Designing a minibinder against arsenate reductase ArsC

A phenylalanine sits between two prolines in a loop of arsenate reductase ArsC, the enzyme that reduces arsenate to arsenite. This loop, a short helix and a neighbouring strand form the site for a 94-residue minibinder. All structures and binding effects here are computed predictions, and none is a laboratory measurement.

Target sequence: MKKKTVLFICTHNSARSQMAEGLVNNIYNDKLKAYSAGTEKTQVKKLAIDAMKEINIDISDQRSKTIEIFKNKKFDYVVTVCDNAKNNCPFFPGAKRYFHASFEDPSEVNGSYKNKLDAFIKTRNKINKWIKKNLMK

Starting binder: MKRFILEYPLDKISIKELAKKLAKEFSKKLNLPIDRVEINEDSGFILYVLKKNGNELFIQFLKNKKEGIIDVIFHLITDEEIEKKFKKILKKYQ

Backbone model:
């Protein structure tokens, strides 16, 4: 059976969309193939890598990239994970279905490394539940 | 692709009613038929896709409960003529 393709997009492609890509390609890879991108090329956050490692998923080889690299590609699903229109959240027009899944940016949590990591883990878990509910039907 | 934003008070019109109203107006005035509507009931997200002959207008509607507004986000992939008409219509709302 041919896998459905999904693109997760946010502004910086550094945390939420990267964790979503990792979750799909490691947990749901029998049915889905995921990609991620943003408006700006940045760097995958260490905390995102560490949050994914906590469930034995290694995303350290994933890279932040812009939506321009996919300009000629079509996807079955495009999921926007940005939570604010004013943050220059990208839109990708080449999808069969479009979703918006608002998740708070875990990078905005203040405190110790453990507090920040717990915020990333909480966001990771919310993303995983969303993927199972909405994309695995 | 060019991007434009409007804001509406969340308590004055339902997001579904606003989306239907704006999508129908832009569709009629730009001669871009409604090609697709996506509604995510959990998030309250609505997307209208208006499309004809390679010209596309995407209208996203998002609830922003913290600010008490509906964000309306337009993304245009159109020729110059349709873009000029779009901007003229948009000024009515700004």
């Amino acid at each position: 059976m041919k896998k459905k393709t999904v693109l997760f997009i946010c502004t910086h492609n550094s945390a939420r969309s990267q964790m979503a890509e990792g979750l799909v390609n490691n947990i749901y890879n029998d049915k889905l193939k995921a990609y991620s991108a943003g408006t700006e090329k940045t760097q995958v956050k260490k905390l995102a890598i560490d949050a994914m490692k906590e469930i034995n998923i290694d995303i350290s080889d994933q890279r932040s990239k812009t939506i321009e690299i996919f300009k000629n590609k079509k996807f079955d699903y495009v999921v926007t994970v940005c939570d604010n229109a004013k943050n220059n959240c990208p839109f990708f027009p080449g999808a069969k279905r479009y979703f918006h899944a608002s998740f708070e940016d875990p990078s905005e949590v203040n405190g110790s490394y453990k507090n920040k990591l717990d915020a990333f883990i909480k966001t990771r878990n919310k993303i995983n539940k969303w993927i199972k509910k909405n994309l695995m039907k | 692709m060019k991007r434009f934003i409007l804001e509406y008070p969340l308590d004055k019109i339902s997001i579904k009613e606003l989306a239907k109203k704006l999508a129908k107006e832009f569709s009629k005035k730009l001669n871009l038929p409604i090609d697709r509507v996506e509604i995510n009931e959990d998030s309250g997200f609505i997307l209208y896709v208006l499309k004809k002959n390679g010209n596309e207008l995407f209208i996203q509607f998002l609830k922003n409960k913290k600010e008490g507004i509906i964000d309306v986000i337009f993304h245009l992939i159109t020729d110059e003529e349709i873009e000029k008409k779009f901007k003229k219509i948009l000024k009515k709302y700004q």

The binder lays its strands against the target's F91 loop and R97 to H100 strand. Every mutation is in the binder, and each round is compared with the baseline, the best design so far.

Round 1 makes D42E, F45L, L47K and F58L. Loop residue D42 forms a salt bridge with target K133, while the strand residues pack on the target: F45 on F99 and H100, L47 on F91 and Y98, and F58 on F91 and P93. The variant is predicted to bind much more weakly. No reliable pose emerges, but removing aromatic rings and putting a charge into a hydrophobic patch could both be costly.

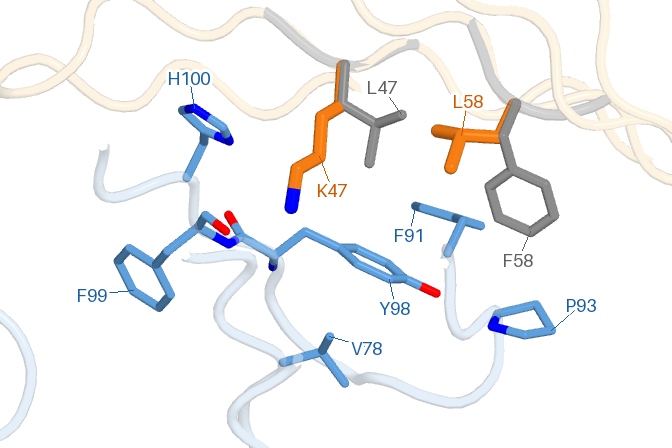
L47K and F58L, laid onto the earlier design's pose near target F91, P93 and Y98, with old side chains gray, new ones orange and target residues blue. Dashes in these pictures mark polar contacts in a single prediction; only those that persist from model to model count as bonds in the text.

Round 2 combines R36F and L62N, both on strands. R36 hydrogen-bonds to the backbone of target A95 and K96, and L62 packs on target H100. Predicted binding is far weaker, and the placement is uncertain. Asparagine may cover the histidine ring poorly, though the mutations cannot be separated.

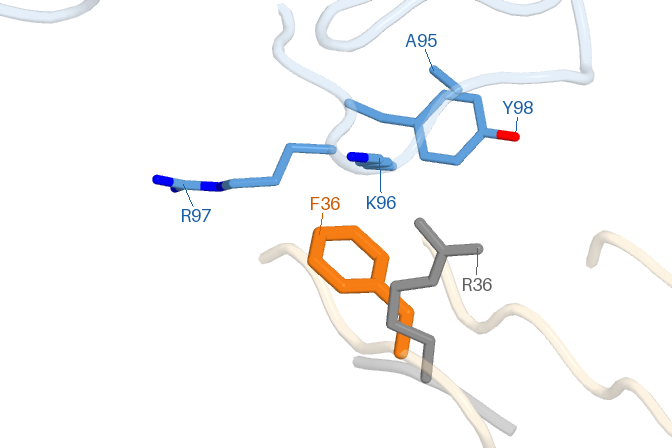
R36F beside target A95, K96, R97 and Y98.

Round 3 tries M1K, E7D, N40L and I73M. M1 rests on target F91, E7 pairs with target K86, and I73 grazes target A85. N40, on the second strand, packs on target F99 and hydrogen-bonds to the H100 backbone. This design is predicted to bind more weakly and has no dependable pose. Leucine's side chain cannot make that hydrogen bond, one possible cause among several.

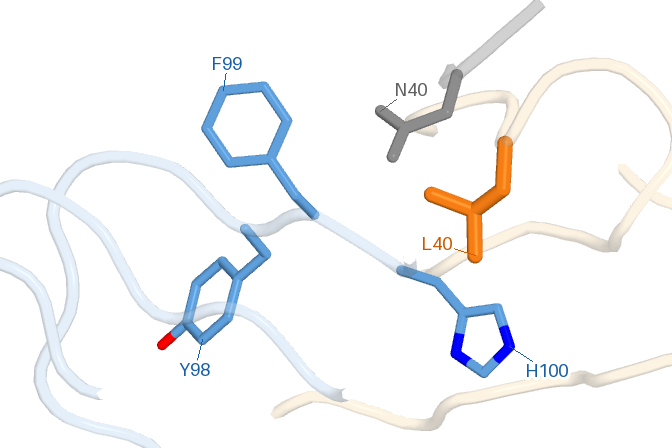
N40L, laid onto the earlier design's pose, with target Y98, F99 and H100.

Round 4 brings R3N and E38R. R3, on the first strand, hydrogen-bonds to the backbone of target A85; E38, on the second, lies against target R97 and Y98 and forms a salt bridge with R97. The prediction is much weaker binding. The pose is unresolved, but an arginine facing R97 would plausibly turn attraction into repulsion.

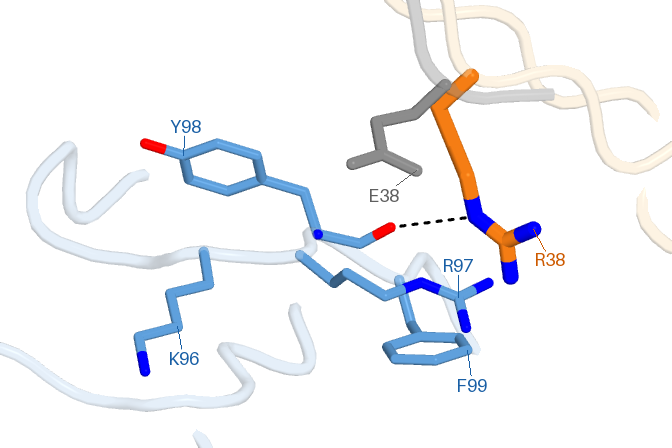
E38R near target K96, R97, Y98 and F99.

Round 5 pairs F58I with D71G. F58 covers target F91 and P93, while D71, on the fifth strand, has no lasting target contact. The pair is predicted to bind more weakly, with no trustworthy pose. Isoleucine lacks a flat face for those rings, and glycine may destabilize the strand.

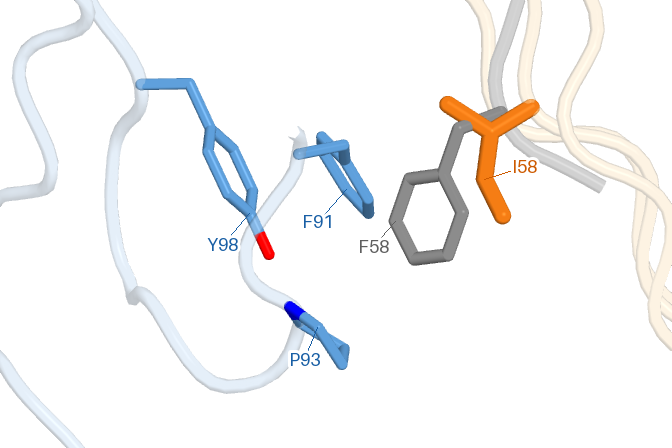
F58I with target F91, P93 and Y98.

Round 6 makes E38V and L62Q, replacing the partners of target R97 and H100. Binding is predicted to weaken, and the binder's position is again uncertain. Losing the salt bridge, or placing a polar amide against H100, may be responsible.

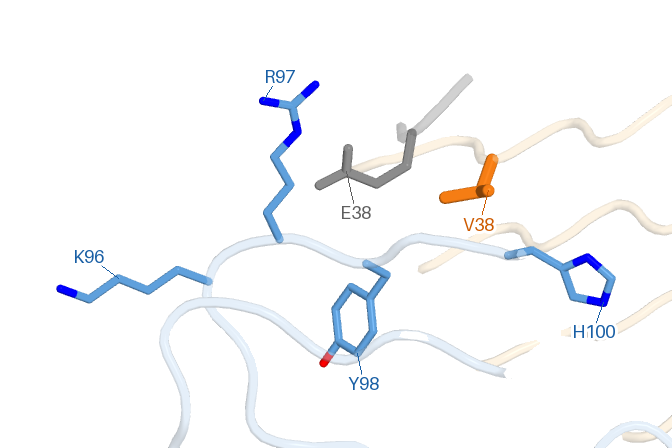
E38V near target R97, Y98 and H100.

Round 7 tests E7I and I73V, at the salt bridge to target K86 and the light contact with target A85. Predicted binding is about the same. Neither new residue touches the target consistently, and binder S43 gains a backbone hydrogen bond to target N84. The old contacts appear dispensable, and the starting design remains the baseline.

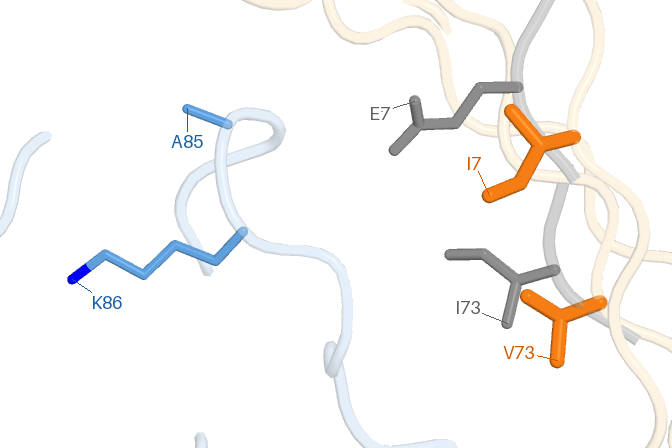
I73V and E7I near target A85 and K86.

Round 8 introduces N40Q and H75Y. N40 meets target F99 and the H100 backbone, and H75, on the fifth strand, packs on target F91. The variant is predicted to bind more tightly and becomes the baseline. Q40 and Y75 keep the same partners, while binder Q60 leaves F91. A longer amide may reach the backbone more comfortably, or a larger ring may cover F91 better; the contacts do not settle it.

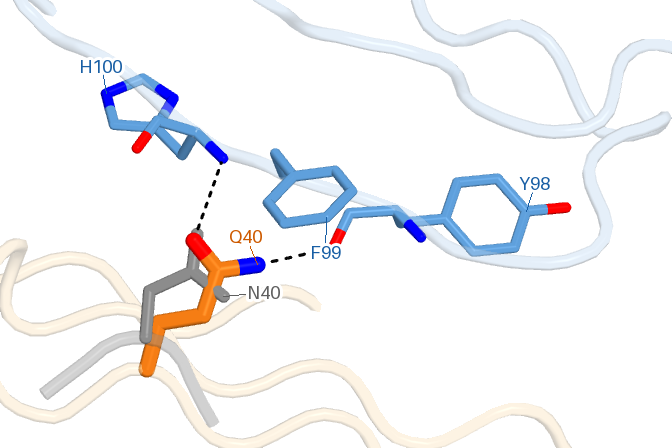
N40Q beside target Y98, F99 and H100.

Round 9 makes R36E and S43A. R36 bonds to the backbone of target A95 and K96 and packs on K96, and loop residue S43 bonds to the target's H100 backbone. Little change in binding is predicted, so the baseline stays. Both new residues only brush the target, and the salt bridges to target K86 and K133 disappear. These polar contacts seem to add little, perhaps because water competes for them.

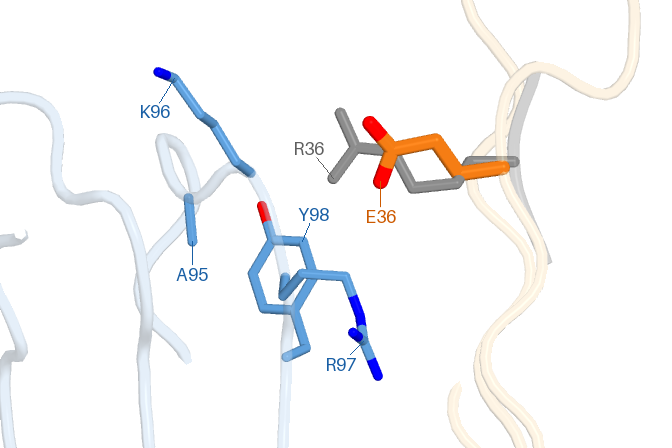
R36E beside target A95, K96, R97 and Y98.

Round 10 combines M1I and F58L. Both old residues pack on target F91, and F58 also covers P93. The result is predicted to bind more weakly. I1 hardly reaches F91, and L58 keeps F91 but loses P93. Binder I77 also leaves P93, and S43 loses its bond to target H100. Thinner coverage of the loop is a likely cause, consistent with the earlier replacements of F58.

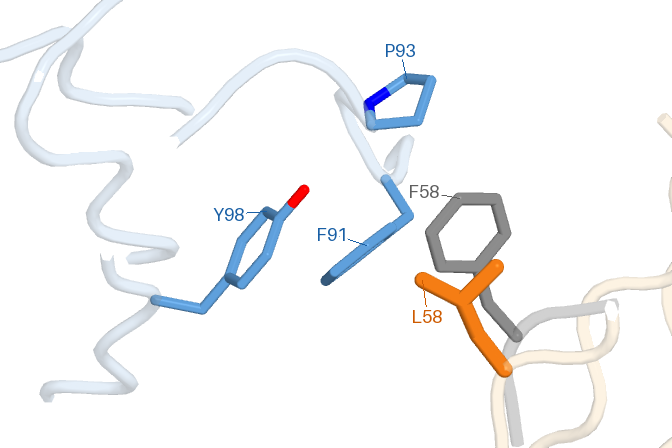
F58L with target F91, P93 and Y98.

Round 11 tries L47D and E67Q. L47 sits against target F91 and Y98, and loop residue E67 forms a salt bridge with target K86. Weaker binding is predicted. D47 retains only Y98 and Q67 has no stable partner, although binder Q60 returns to F91. Binder E38, Q40 and S43 lose their hydrogen bonds to the target strand's backbone. A carboxylate among aromatic rings is expensive to strip of water and may unsettle the neighbouring contacts.

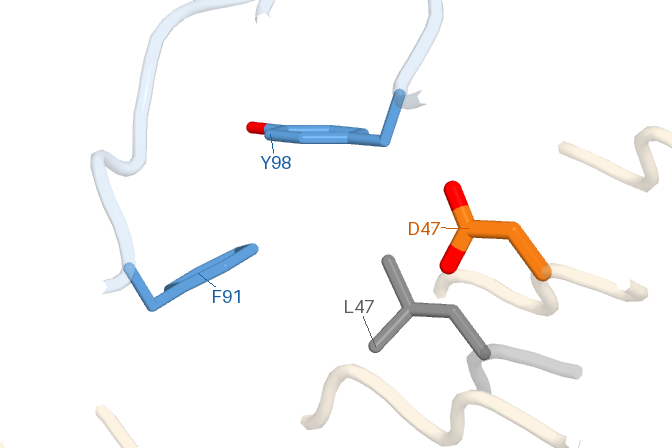
L47D beside target F91 and Y98.

Round 12 makes R3K and Q40Y, replacing residues that hydrogen-bond to the backbone of target A85 and H100, respectively. This variant is predicted to bind more weakly. K3 makes no lasting contact, while Y40 packs on target Y98 and F99 and bonds to the Y98 backbone instead. The pose shifts, and binder M1, E7 and E38 lose contacts with target F91, K86 and R97. Tyrosine may be too bulky for the original arrangement.

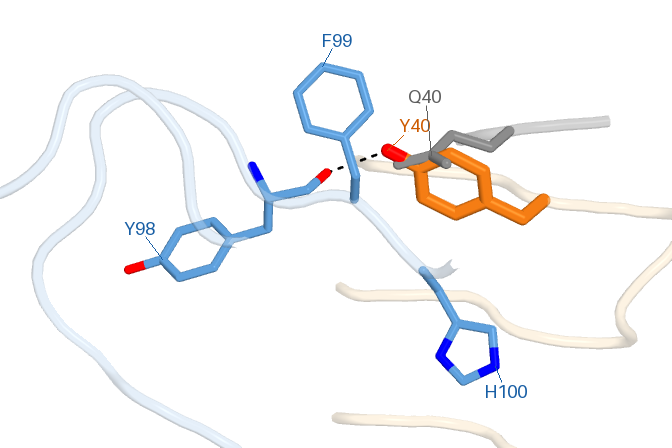
Q40Y with target Y98, F99 and H100.

Round 13 pairs Q40I with D71F. Q40 meets target F99 and H100, and in this baseline D71 packs on target A85. Predicted binding weakens. F71 touches target A85 and K86, and I40 keeps F99 but cannot bond to H100. Binder E38 and S43 lose their bonds to the target backbone too, and F45 leaves target Y98. The added hydrophobic surface apparently does not repay these losses.

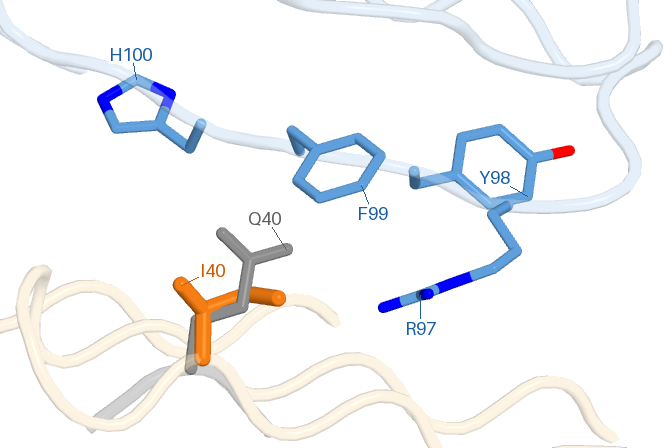
Q40I near target R97, Y98, F99 and H100.

Round 14 makes D71Q and Y75N, fifth-strand positions that rest on target A85 and F91. The design is predicted to bind more tightly and is carried forward as the baseline. Q71 packs on target N87 and hydrogen-bonds to its backbone, and N75 still touches F91. Binder R3 and L62 gain contacts with target C89, and S43 with N84, while M1 leaves F91 and the salt bridges to target K86 and K133 go. Glutamine's reach and its ability to donate a hydrogen bond may help anchor the loop, though Y75N could contribute.

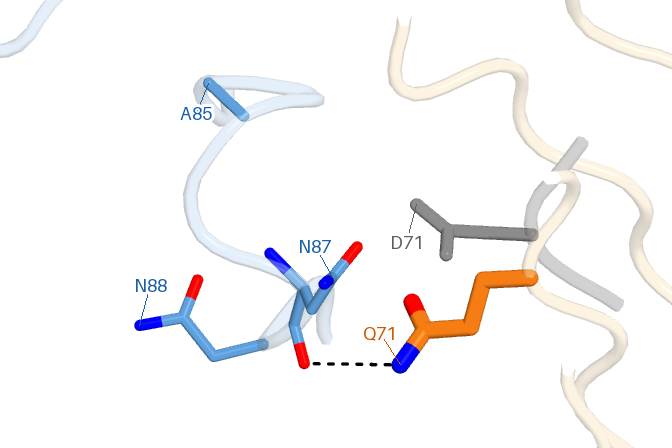
D71Q with target A85, N87 and N88.

Round 15 tests Q40R and Q71V, replacing the amides that bond to the backbone of target H100 and N87. The variant is predicted to bind more weakly. R40 keeps target F99 and bonds to the Y98 backbone, but lies close to the like charge of target R97. V71 packs on N87 without a hydrogen bond, and binder Q60 regains target F91. Repulsion and the missing amide bonds probably both matter.

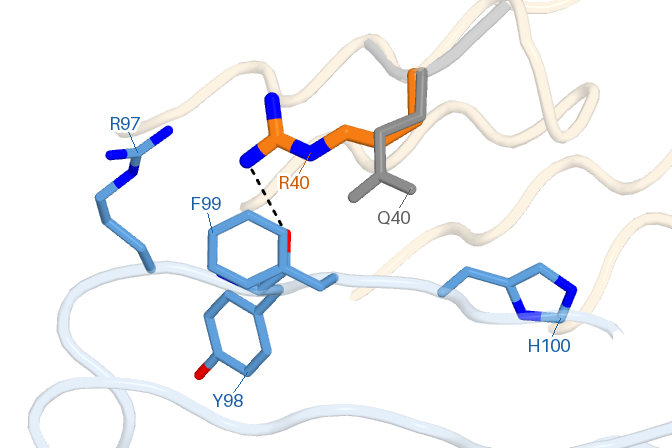
Q40R near target R97, Y98, F99 and H100.

Round 16 tries M1W and R36I. M1 now rests on target P93, and R36 bonds to the target's K96 backbone. Predicted binding is essentially unchanged, and the baseline stays. W1 spreads over target I67, F91 and P93, and both I36 and F58 pack on target Y98. However, binder L47 leaves F91 and S43 loses its bond to target H100, so gains and losses may cancel.

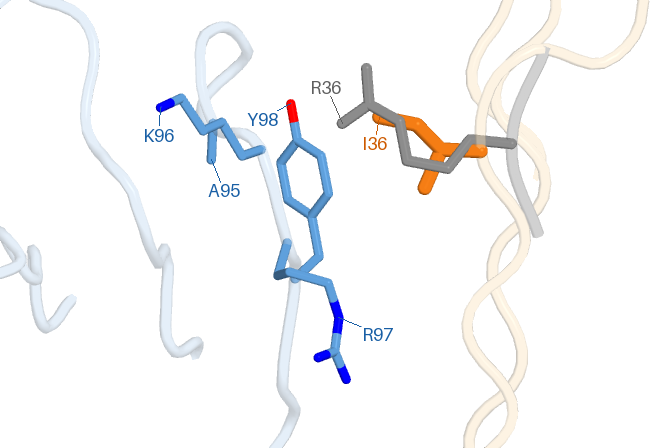
R36I beside target A95, K96, R97 and Y98.

Round 17 combines M1W and R36I with L62Y and I77M. M1 and I77 touch target P93, R36 bonds to target K96, and L62 packs on target C89 and H100. This combination is predicted to bind more tightly and becomes the baseline. W1 covers F91 and P93, I36 and F58 meet target Y98, and Y62 keeps C89 and H100. M77 has no stable target contact, and binder R3 and L47 lose C89 and F91, respectively. Since M1W and R36I together made little difference, the gain probably needs L62Y, I77M or both. A broad ring against H100 is the more visible explanation.

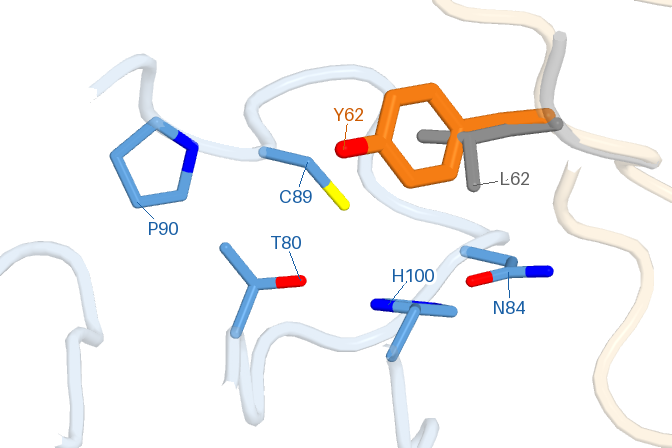
L62Y among target T80, N84, C89, P90 and H100.

The best design overall carries M1W, R36I, N40Q, L62Y, D71Q, H75N and I77M. It is predicted to bind much more tightly than the starting binder, with a confidently modelled interface.

Final binder: WKRFILEYPLDKISIKELAKKLAKEFSKKLNLPIDIVEIQEDSGFILYVLKKNGNELFIQFYKNKKEGIIQVIFNLMTDEEIEKKFKKILKKYQ

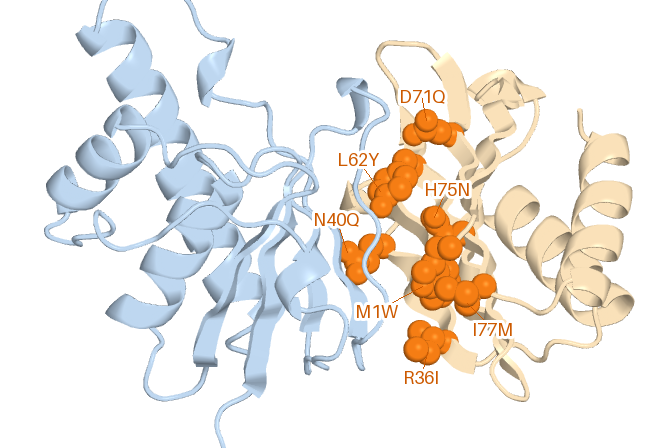
The final complex, with the target pale blue, the binder pale orange and side chains that differ from the start as orange spheres.

Although mutations were always tested in groups, the predictions favor a hydrophobic face over the target's rings. Binder F58 and W1 cover target F91 and P93, L47 and I36 meet Y98, F45 lies on F99 and H100, and Y62 covers C89 and H100. Position 75 can touch F91 with either a ring or a small amide.

Around this face, the predictions favor an acid at binder position 38 for target R97, and glutamines at 40 and 71 for the backbone of target H100 and N87. Binder S43, K63, N64 and E67 add hydrogen bonds around target N84 to N87, while salt bridges to target K86 and K133 appear optional. The changes to avoid, judging by predicted binding, are a positive charge at 38 or 40, either charge at 47, a smaller aliphatic residue at 58, an amide at 62, and loss of the amide at 40 or 71.